# Designing a minibinder against the toxin RelE

The target is the addiction module toxin RelE from Yersiniaceae.

Target sequence: MYDVTVLPAAQKELRKLPMPLYVSLVDAIEELEFHGPALQDPQVRYVGNGMREVRVTTQDGLGRAFYFFMQGRRIYVVHILHKKTAKTPRQDLELAIERMKNIKRNEYERC

Starting binder sequence: DLALLYLDGFIHFAEEFIKEFPESKEEVRKLSRKFIKAFRESSRSKGSSRESYSPLREELYELIAYRDEARRR

Computed backbone of the complex, before any changes:
Amino acid sequence: MYDVTVLPAAQKELRKLPMPLYVSLVDAIEELEFHGPALQDPQVRYVGNGMREVRVTTQDGLGRAFYFFMQGRRIYVVHILHKKTAKTPRQDLELAIERMKNIKRNEYERC
Amino acid sequence: DLALLYLDGFIHFAEEFIKEFPESKEEVRKLSRKFIKAFRESSRSKGSSRESYSPLREELYELIAYRDEARRR
């Protein structure tokens, strides 16, 4: 079982989602905690730089959670996106990568 | 802790539901008591398995169903 951390910034993004999308994404994050790298449901994509994306679909559209793995069976969820289209915008990917780099930098400085 | 995400979501959406449908306040309070009970039990067990979150998820889905029904009226 993995230890999942949802960043405070990502929690703020979650609260902006329609309720069905919020519930579906939290359920998907729960799946990450249990399955880790083996997650098959909901759909997972590799989006580069070690970043993965889990996607959920509801009547209110498409929800996406960007996450990455850290050593010691840890997962960080860094960005939540609500989009009407299937394509991941470059700005959102860059934001997720920036947050990942900050987490990794802080881990190095503290350890 | 994922249980805290379910709690935060329930509080947020319950408040929005009452603002949209004030007449549903008692129904939402009933769901809130069920959720609080489930949350307290989940907190004691620390979410040791996927099934330990199931009661929290179910209560959120019930809130959604109540809102959808209220909107149809």
């Amino acid at each position: 079982m993995y230890d999942v951390t949802v960043l405070p910034a990502a929690q703020k993004e979650l609260r902006k989602l329609p309720m069905p999308l919020y519930v579906s994404l939290v359920d998907a994050i729960e799946e990450l905690e249990f399955h880790g790298p083996a997650l098959q449901d909901p759909q997972v994509r590799y989006v580069g730089n070690g970043m993965r994306e889990v996607r959920v679909t509801t009547q209110d559209g498409l929800g996406r959670a960007f996450y990455f793995f850290m050593q010691g069976r840890r997962i960080y969820v860094v960005h939540i996106l609500h989009k009407k289209t299937a394509k991941t915008p470059r700005q959102d990917l860059e934001l997720a990568i920036e947050r990942m780099k900050n987490i990794k930098r802080n881990e190095y400085e503290r350890c | 802790d994922l249980a805290l995400l379910y709690l935060d979501g329930f509080i947020h959406f319950a408040e929005e539901f009452i603002k949209e449908f004030p007449e549903s306040k008692e129904e939402v309070r009933k769901l809130s008591r069920k959720f609080i009970k489930a949350f307290r039990e989940s907190s004691r067990s620390k979410g040791s398995s996927r099934e330990s979150y199931s009661p929290l998820r179910e209560e959120l889905y019930e809130l959604i169903a109540y809102r959808d029904e209220a909107r149809r009226r």

All structures and outcomes here are computed rather than measured, so real binding may differ.

## 1. Leu2Gly, Ser48Glu, Tyr53Phe

With Leu2Gly, Ser48Glu and Tyr53Phe, the design scores far below the starting binder, which remains the incumbent, or best design so far. No reliable complex is predicted, so only the old contacts offer clues. Binder Leu2, in helix 1, rests against target Ile29, Glu30 and Glu33, and binder Tyr53, in helix 3, hydrogen-bonds to Glu33. Losing the leucine side chain or the tyrosine hydroxyl could loosen this patch. The binder's loop residue Ser48 only grazes target Met1.

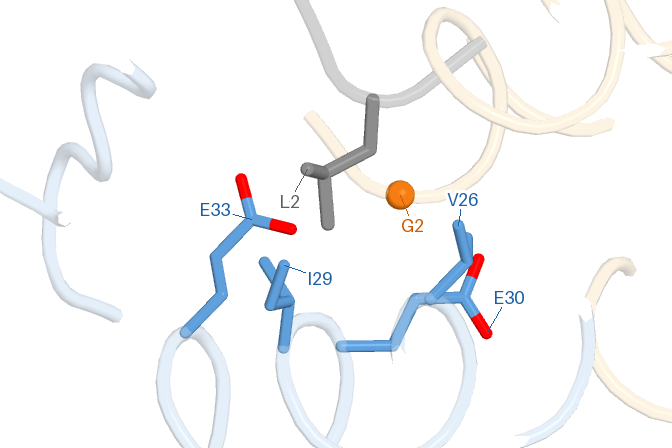
Leu2Gly, with the old side chain gray, the new residue orange, and target Val26, Ile29, Glu30 and Glu33 blue. These views use one predicted model apiece and draw its polar contacts as dashes; only those that persist from model to model count as bonds in the text.

## 2. Leu2Phe, Phe13His, Tyr53Phe, Leu60Arg

Leu2Phe, Phe13His, Tyr53Phe and Leu60Arg greatly reduce predicted binding, leaving the binder's placement uncertain. In the incumbent, Phe13 of helix 1 covers target Pro18, Met19 and Tyr22, while Leu60 of helix 3 meets target Val23. Polar replacements may suit this nonpolar surface poorly, though the other mutations could also contribute.

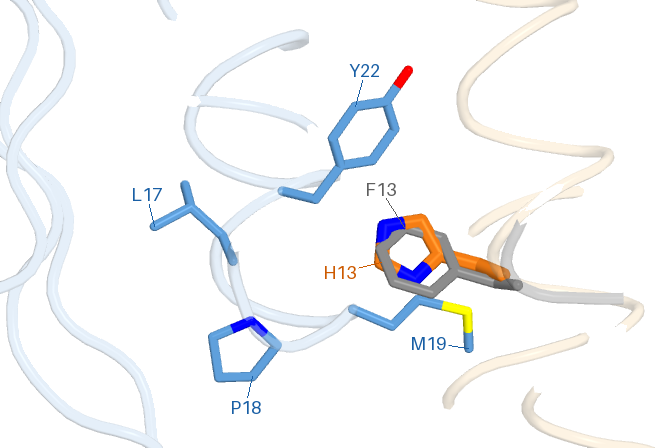
Phe13His beside target Leu17, Pro18, Met19 and Tyr22.

## 3. Leu2Thr, Phe13Tyr, Glu15Asp, Ala70Val

The design carrying Leu2Thr, Phe13Tyr, Glu15Asp and Ala70Val scores above the incumbent, and all four mutations carry forward. Binder Tyr13 keeps a ring against target Met19 and Tyr22 and adds a hydrogen bond to the backbone of target Leu17. Binder Thr2 gives up target Ile29 but hydrogen-bonds to Glu33. Binder positions 15 and 70 make no lasting contact before or after, so the new hydrogen bonds are plausible explanations, though neither is isolated.

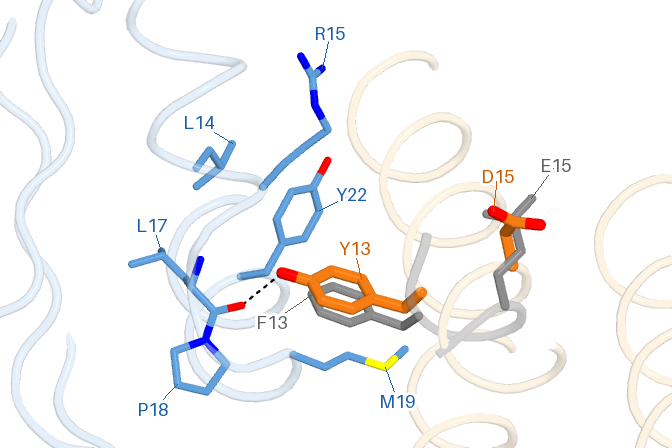
Phe13Tyr and Glu15Asp, shown with target Arg15, Leu17, Met19 and Tyr22.

## 4. Arg50Lys

Arg50Lys alone reduces predicted binding and is dropped. Binder Arg50, in helix 3, forms salt bridges with target Asp27 and Glu31, hydrogen-bonds to the Asp27 backbone and lies against Glu30 and Phe34. Lysine only skims this surface. Since the charge is preserved, arginine's reach and broad hydrogen-bonding group probably matter here.

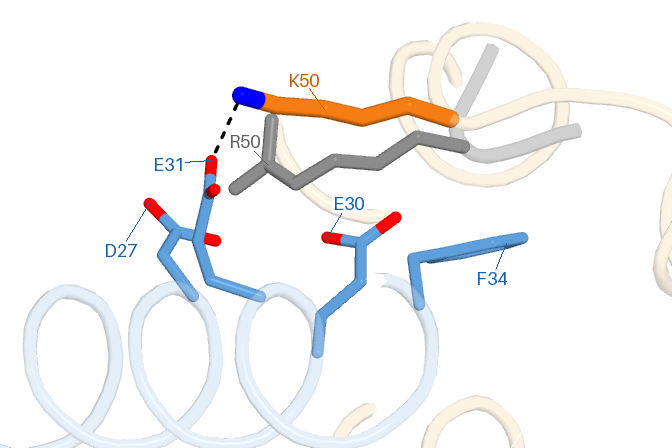
Arg50Lys beside target Asp27, Glu30, Glu31 and Phe34.

## 5. Leu5Phe, His12Phe, Tyr13Gln

Leu5Phe, His12Phe and Tyr13Gln, all in helix 1, put the design far below the incumbent, without a dependable model of the complex. Binder Leu5 fits against target Val6, Val26 and Ile29, where a ring may be too bulky. Phenylalanine also cannot reproduce the hydrogen bond from binder His12 to the backbone of target Arg15, and glutamine removes the ring at position 13.

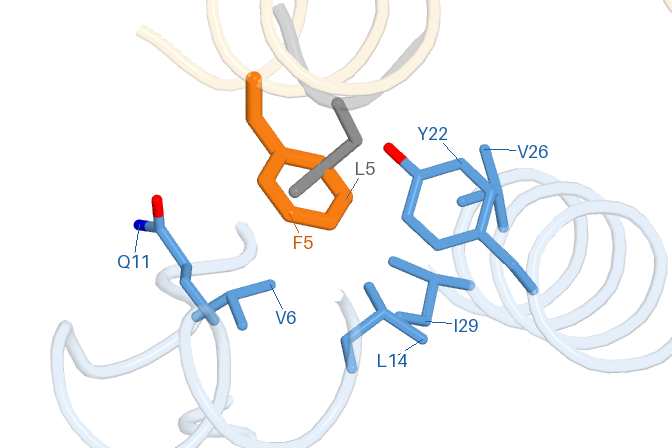
Leu5Phe among target Val6, Tyr22, Val26 and Ile29.

## 6. Arg57Lys

Predicted binding is essentially unchanged by Arg57Lys, and the incumbent stays. From helix 3, lysine keeps arginine's salt bridges to target Asp27 and Glu30, although it loses the close packing against Asp27. In contrast to position 50, this site seems content with either positive side chain.

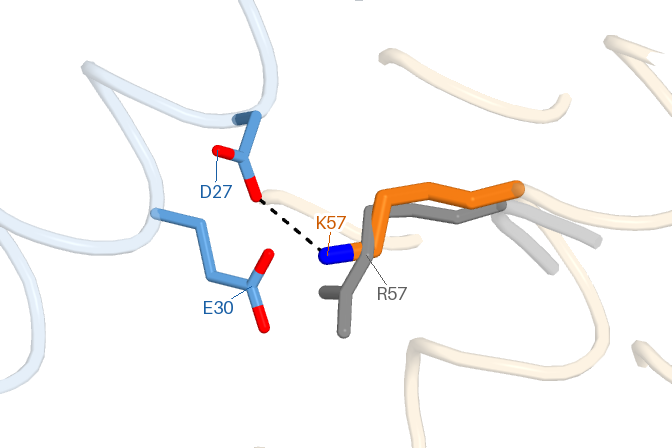
Arg57Lys with target Asp27 and Glu30.

## 7. Gly9Met, Arg50Trp, Tyr61Leu

Combining Gly9Met, Arg50Trp and Tyr61Leu sharply reduces predicted binding, and no trustworthy bound arrangement emerges. The backbone of binder Gly9, in helix 1, hydrogen-bonds to target Tyr22, an approach that may leave little room for methionine. Tryptophan cannot make the salt bridges of binder Arg50, and leucine may not match the contact of binder Tyr61 with target Val23.

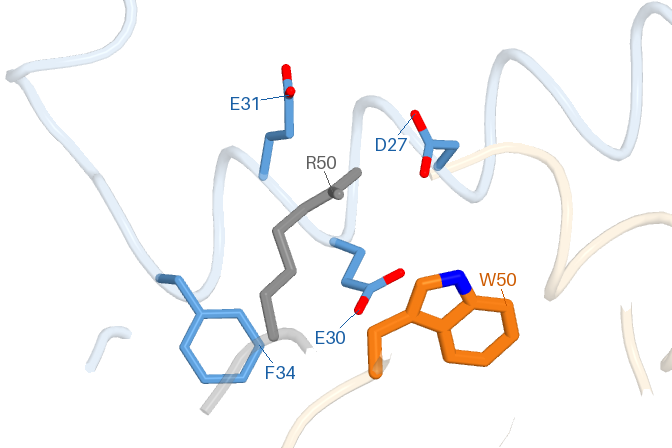
Arg50Trp laid onto the earlier design's pose, with target Asp27, Glu30, Glu31 and Phe34.

## 8. Thr2Ile, Arg57Lys, Arg67Ile

Thr2Ile, Arg57Lys and Arg67Ile improve predicted binding, and this design becomes the incumbent. Binder Ile2 trades the hydrogen bond with target Glu33 for nonpolar contact with Ile29. Binder Lys57 retains its salt bridges, while position 67, in helix 3, still only brushes the target. Elsewhere, binder Tyr53 gains a hydrogen bond to target Glu33, and binder Arg50 gains one to target His35 while losing its bridge to Asp27. Because Arg57Lys alone is neutral, Ile2 is a plausible but unproven source of the gain.

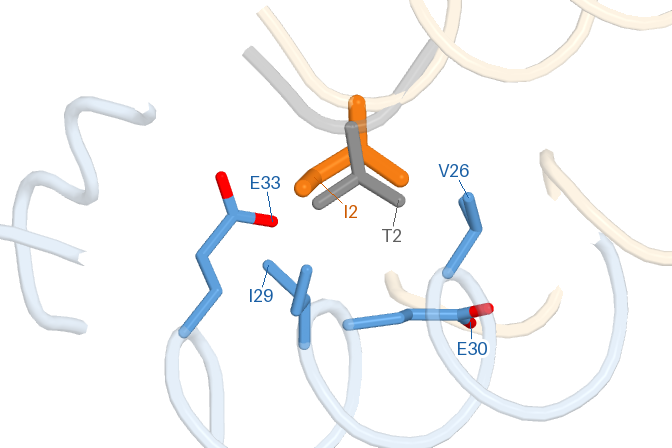
Thr2Ile beside target Val26, Ile29, Glu30 and Glu33.

## 9. Tyr13Leu, Tyr53His, Ile64Ala

With Tyr13Leu, Tyr53His and Ile64Ala, the design scores far below the new incumbent. There, binder Tyr13 hydrogen-bonds to the target backbone at Arg15 and Leu17 and covers Pro18, Met19 and Tyr22; leucine retains only Met19. In helix 3, Ala64 gives up nearly all of isoleucine's contact with target Met19, Pro20 and Val23. Binder His53 hydrogen-bonds to target Glu30 instead of Glu33. The thinner coverage around Met19 is a likely cost.

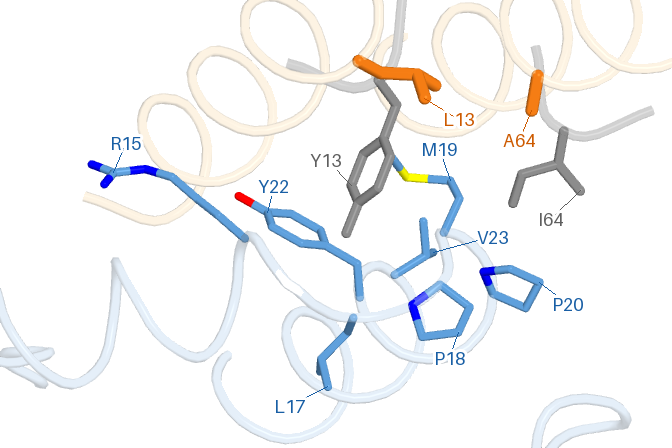
Tyr13Leu and Ile64Ala with target Arg15, Leu17, Met19, Pro20, Tyr22 and Val23.

## 10. Ser48Pro

Ser48Pro scores above the incumbent and is carried forward. Serine in this binder loop has no stable contact, whereas proline settles against target Met1 and Glu33. The gain belongs to this single mutation, probably through the added packing and perhaps through a stiffer loop.

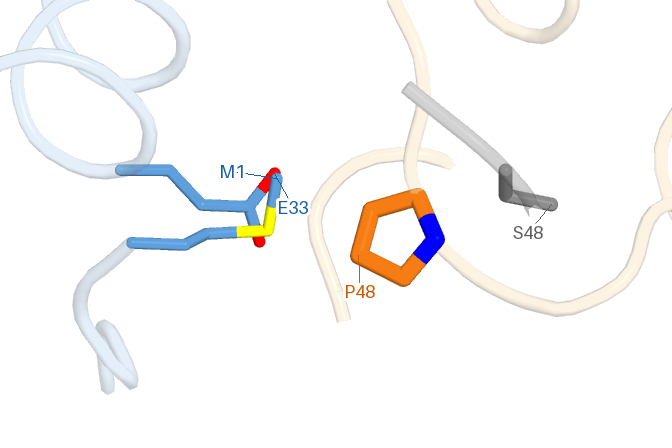
Ser48Pro near target Met1 and Glu33, with the old binder laid onto the new pose.

## 11. Tyr13Met, Pro48His, Ser49Met

Predicted binding is greatly reduced by Tyr13Met, Pro48His and Ser49Met. Binder Met13 touches only target Met19, losing tyrosine's hydrogen bonds. In the binder loop, His48 makes only glancing contact with target Met1, and Met49 loses serine's faint contact with target Phe34. Flexible, nonpolar bulk appears not to replace the fit of tyrosine and proline.

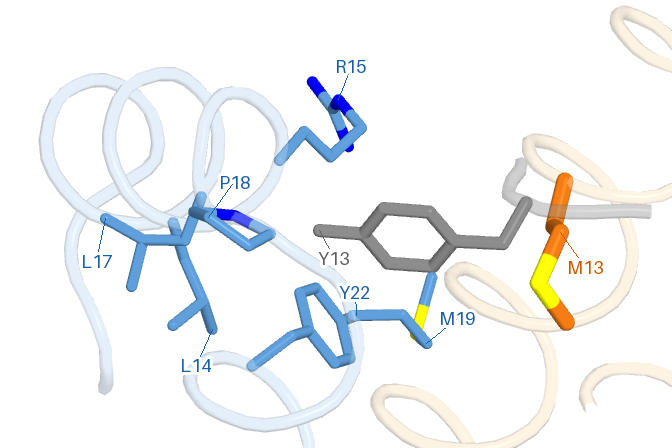
Tyr13Met beside target Arg15, Leu17, Met19 and Tyr22.

## 12. Leu5Phe, Lys57Glu, Ile67Leu

Leu5Phe, Lys57Glu and Ile67Leu score far below the incumbent, and the binder cannot be placed reliably. Glutamate at 57 would face target Asp27 and Glu30, probably turning attraction into repulsion. Phenylalanine may crowd the site of binder Leu5 beside target Gln11 and Val26. The replaced Ile67 hardly reaches target Met19, making that mutation a less likely cause.

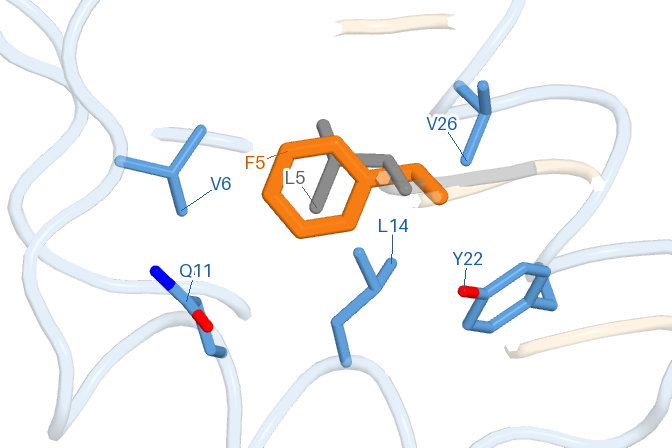
Leu5Phe among target Val6, Gln11, Tyr22 and Val26.

## 13. Ile2Val, Tyr6Leu, Ser49Ala, Lys57Met

Together, Ile2Val, Tyr6Leu, Ser49Ala and Lys57Met strongly reduce predicted binding. Binder Leu6, in helix 1, still meets target Val26 but lacks tyrosine's hydrogen bond to Glu30. Binder Met57 lies against target Val23 and Asp27 without salt bridges. The shorter Val2 loses target Ile29, and Ala49 makes no steady contact. Nonpolar contact seems a poor substitute for polar partners at this acidic patch.

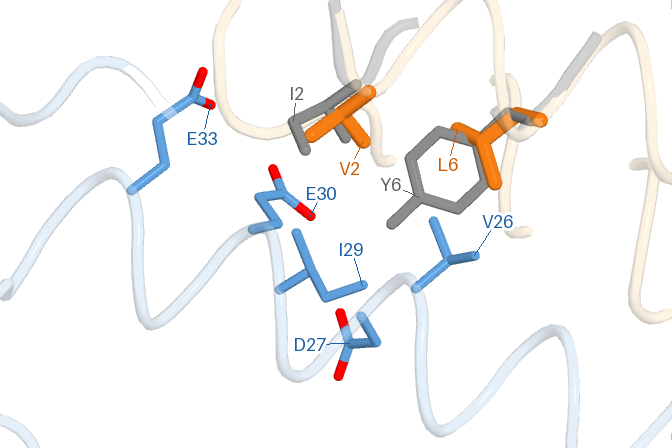
Ile2Val and Tyr6Leu with target Val26, Asp27, Ile29 and Glu30.

## 14. Tyr6Lys, Tyr13His, Arg50Leu, Leu60Tyr

The design with Tyr6Lys, Tyr13His, Arg50Leu and Leu60Tyr scores far below the incumbent. Binder Lys6 gains salt bridges to target Asp27 and Glu30, and binder Tyr60 preserves contact with target Met19 and Val23. However, His13 loses the hydrogen bonds to the target backbone, and Leu50 lets go of target Glu31, Phe34 and His35. These losses may outweigh any benefit of the new charge pairs.

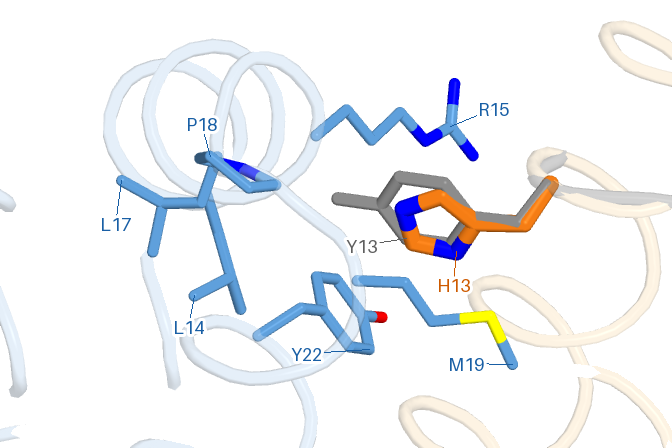
Tyr13His beside target Arg15, Leu17, Met19 and Tyr22.

## 15. Leu5Val, Asp8Asn, Tyr13Arg, Ile64Leu

Leu5Val, Asp8Asn, Tyr13Arg and Ile64Leu leave predicted binding much reduced. Binder Arg13 keeps the hydrogen bonds to target Arg15 and Leu17 but loses Pro18 and Met19, while binder Leu64 retains only target Met19. The binder backbone at positions 5 and 9 no longer bonds to target Tyr22, although Asn8 gains a hydrogen bond to target Gln11. Hydrogen bonding at 13 may be insufficient without the ring, but the other mutations cloud that inference.

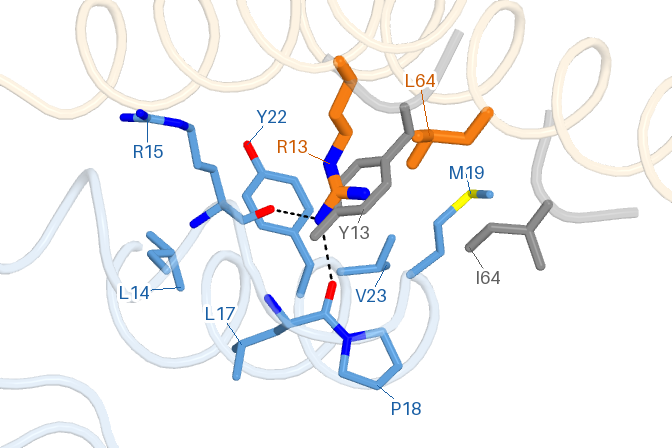
Tyr13Arg and Ile64Leu with target Arg15, Leu17, Met19, Tyr22 and Val23.

## 16. His12Phe, Tyr13Trp, Leu63Met

His12Phe, Tyr13Trp and Leu63Met place the design far below the incumbent. Binder Trp13 lies over target Leu17, Pro18 and Met19 but loses Tyr22, and neither it nor Phe12 hydrogen-bonds to the target backbone. Binder Met63, in helix 3, meets target Met19 as leucine does. Aromatic bulk alone appears not to satisfy this region.

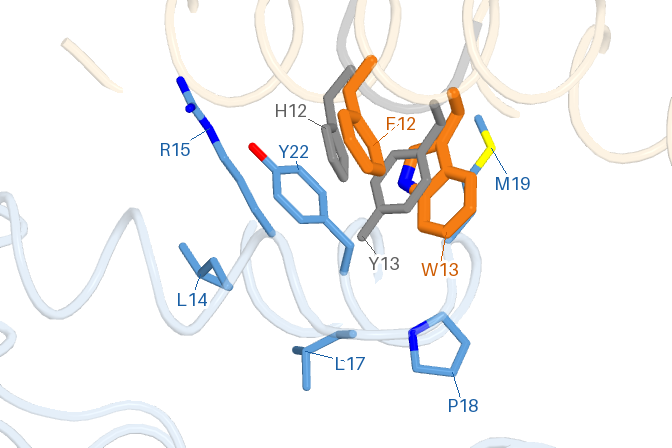
Tyr13Trp and His12Phe with target Arg15, Leu17, Pro18, Met19 and Tyr22.

## 17. Tyr13Glu

Tyr13Glu by itself greatly reduces predicted binding. Glutamate keeps only the contact with target Met19, and its charged carboxylate cannot donate a hydrogen bond as tyrosine's hydroxyl can. The effect spreads: binder His12 releases target Arg15, and binder Leu63 loses target Met19. This isolated mutation suggests that Tyr13 also helps seat the surrounding interface.

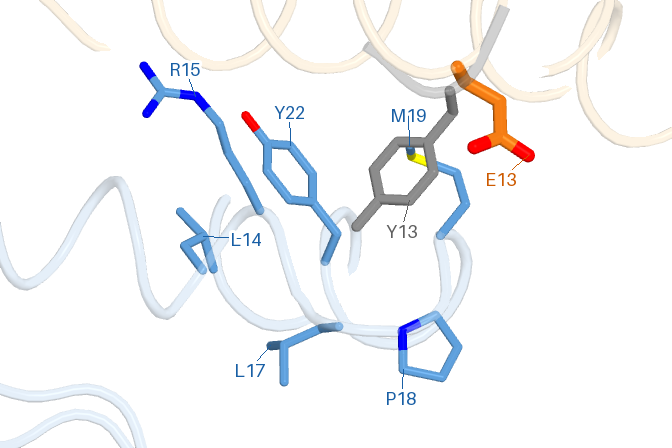
Tyr13Glu beside target Arg15, Leu17, Met19 and Tyr22.

## 18. Asp8Trp, His12Tyr, Tyr13Val

With Asp8Trp, His12Tyr and Tyr13Val, the design scores far below the incumbent. Binder Val13 reaches only target Met19, and binder Tyr12 merely grazes target Arg15, so both positions lose their hydrogen bonds. Trp8, like the aspartate it replaces, scarcely meets the target and seems to offer little compensation.

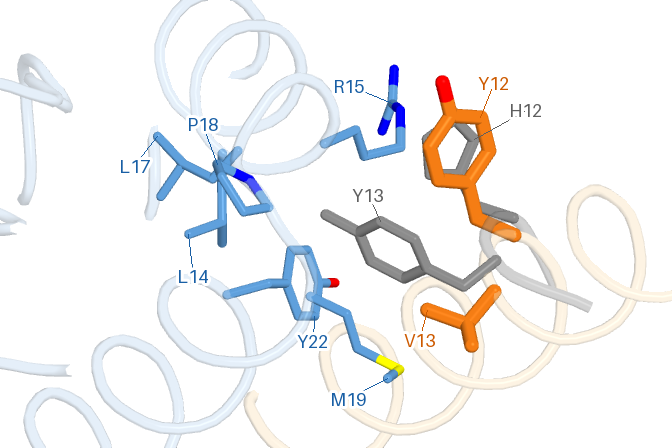
Tyr13Val and His12Tyr with target Arg15, Leu17, Met19 and Tyr22.

## The final design

Design 10 is the best overall, scoring far above the start with a confidently predicted interface. Relative to the start, it carries Leu2Ile, Phe13Tyr, Glu15Asp, Ser48Pro, Arg57Lys, Arg67Ile and Ala70Val.

Final binder sequence: DIALLYLDGFIHYADEFIKEFPESKEEVRKLSRKFIKAFRESSRSKGPSRESYSPLKEELYELIAYIDEVRRR

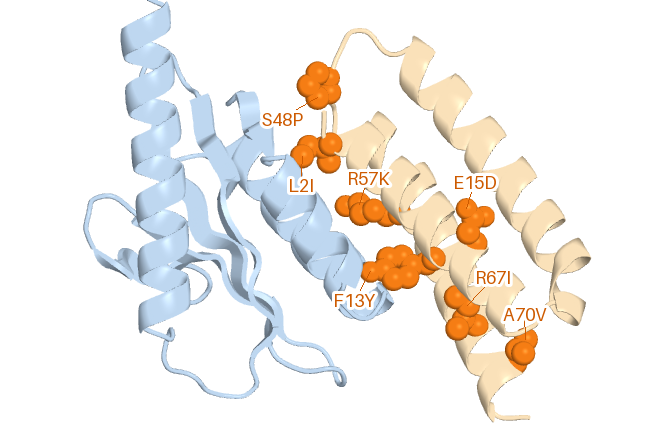
The final complex, with the target pale blue, the binder pale orange and side chains that differ from the start as orange spheres.

## What this target wants from a binder

Around target Arg15 to Val23, the predictions favor nonpolar coverage combined with hydrogen bonds to the backbone. Tyrosine at binder position 13 supplies both, assisted by His12, while binder Leu60, Tyr61, Leu63 and Ile64 cover target Met19, Pro20 and Val23. Binder Leu5 and Gly9 let helix 1 approach target Tyr22 closely.

At target Asp27, Glu30, Glu31 and Glu33, the predictions favor positive charges and hydrogen-bond donors on the binder: arginine at 50, lysine or arginine at 57, and tyrosines at 6 and 53. Nearby, they favor proline at 48 and, less certainly, isoleucine at 2.

The predictions argue against replacing binder Tyr13 or Arg50, removing the positive charge at 57, adding bulk at 5 or 9, and shrinking the side chain at 64. Single mutations support the preferences at 13, 48 and 50 and the tolerance for lysine at 57; the rest is inferred from contacts and combined mutations.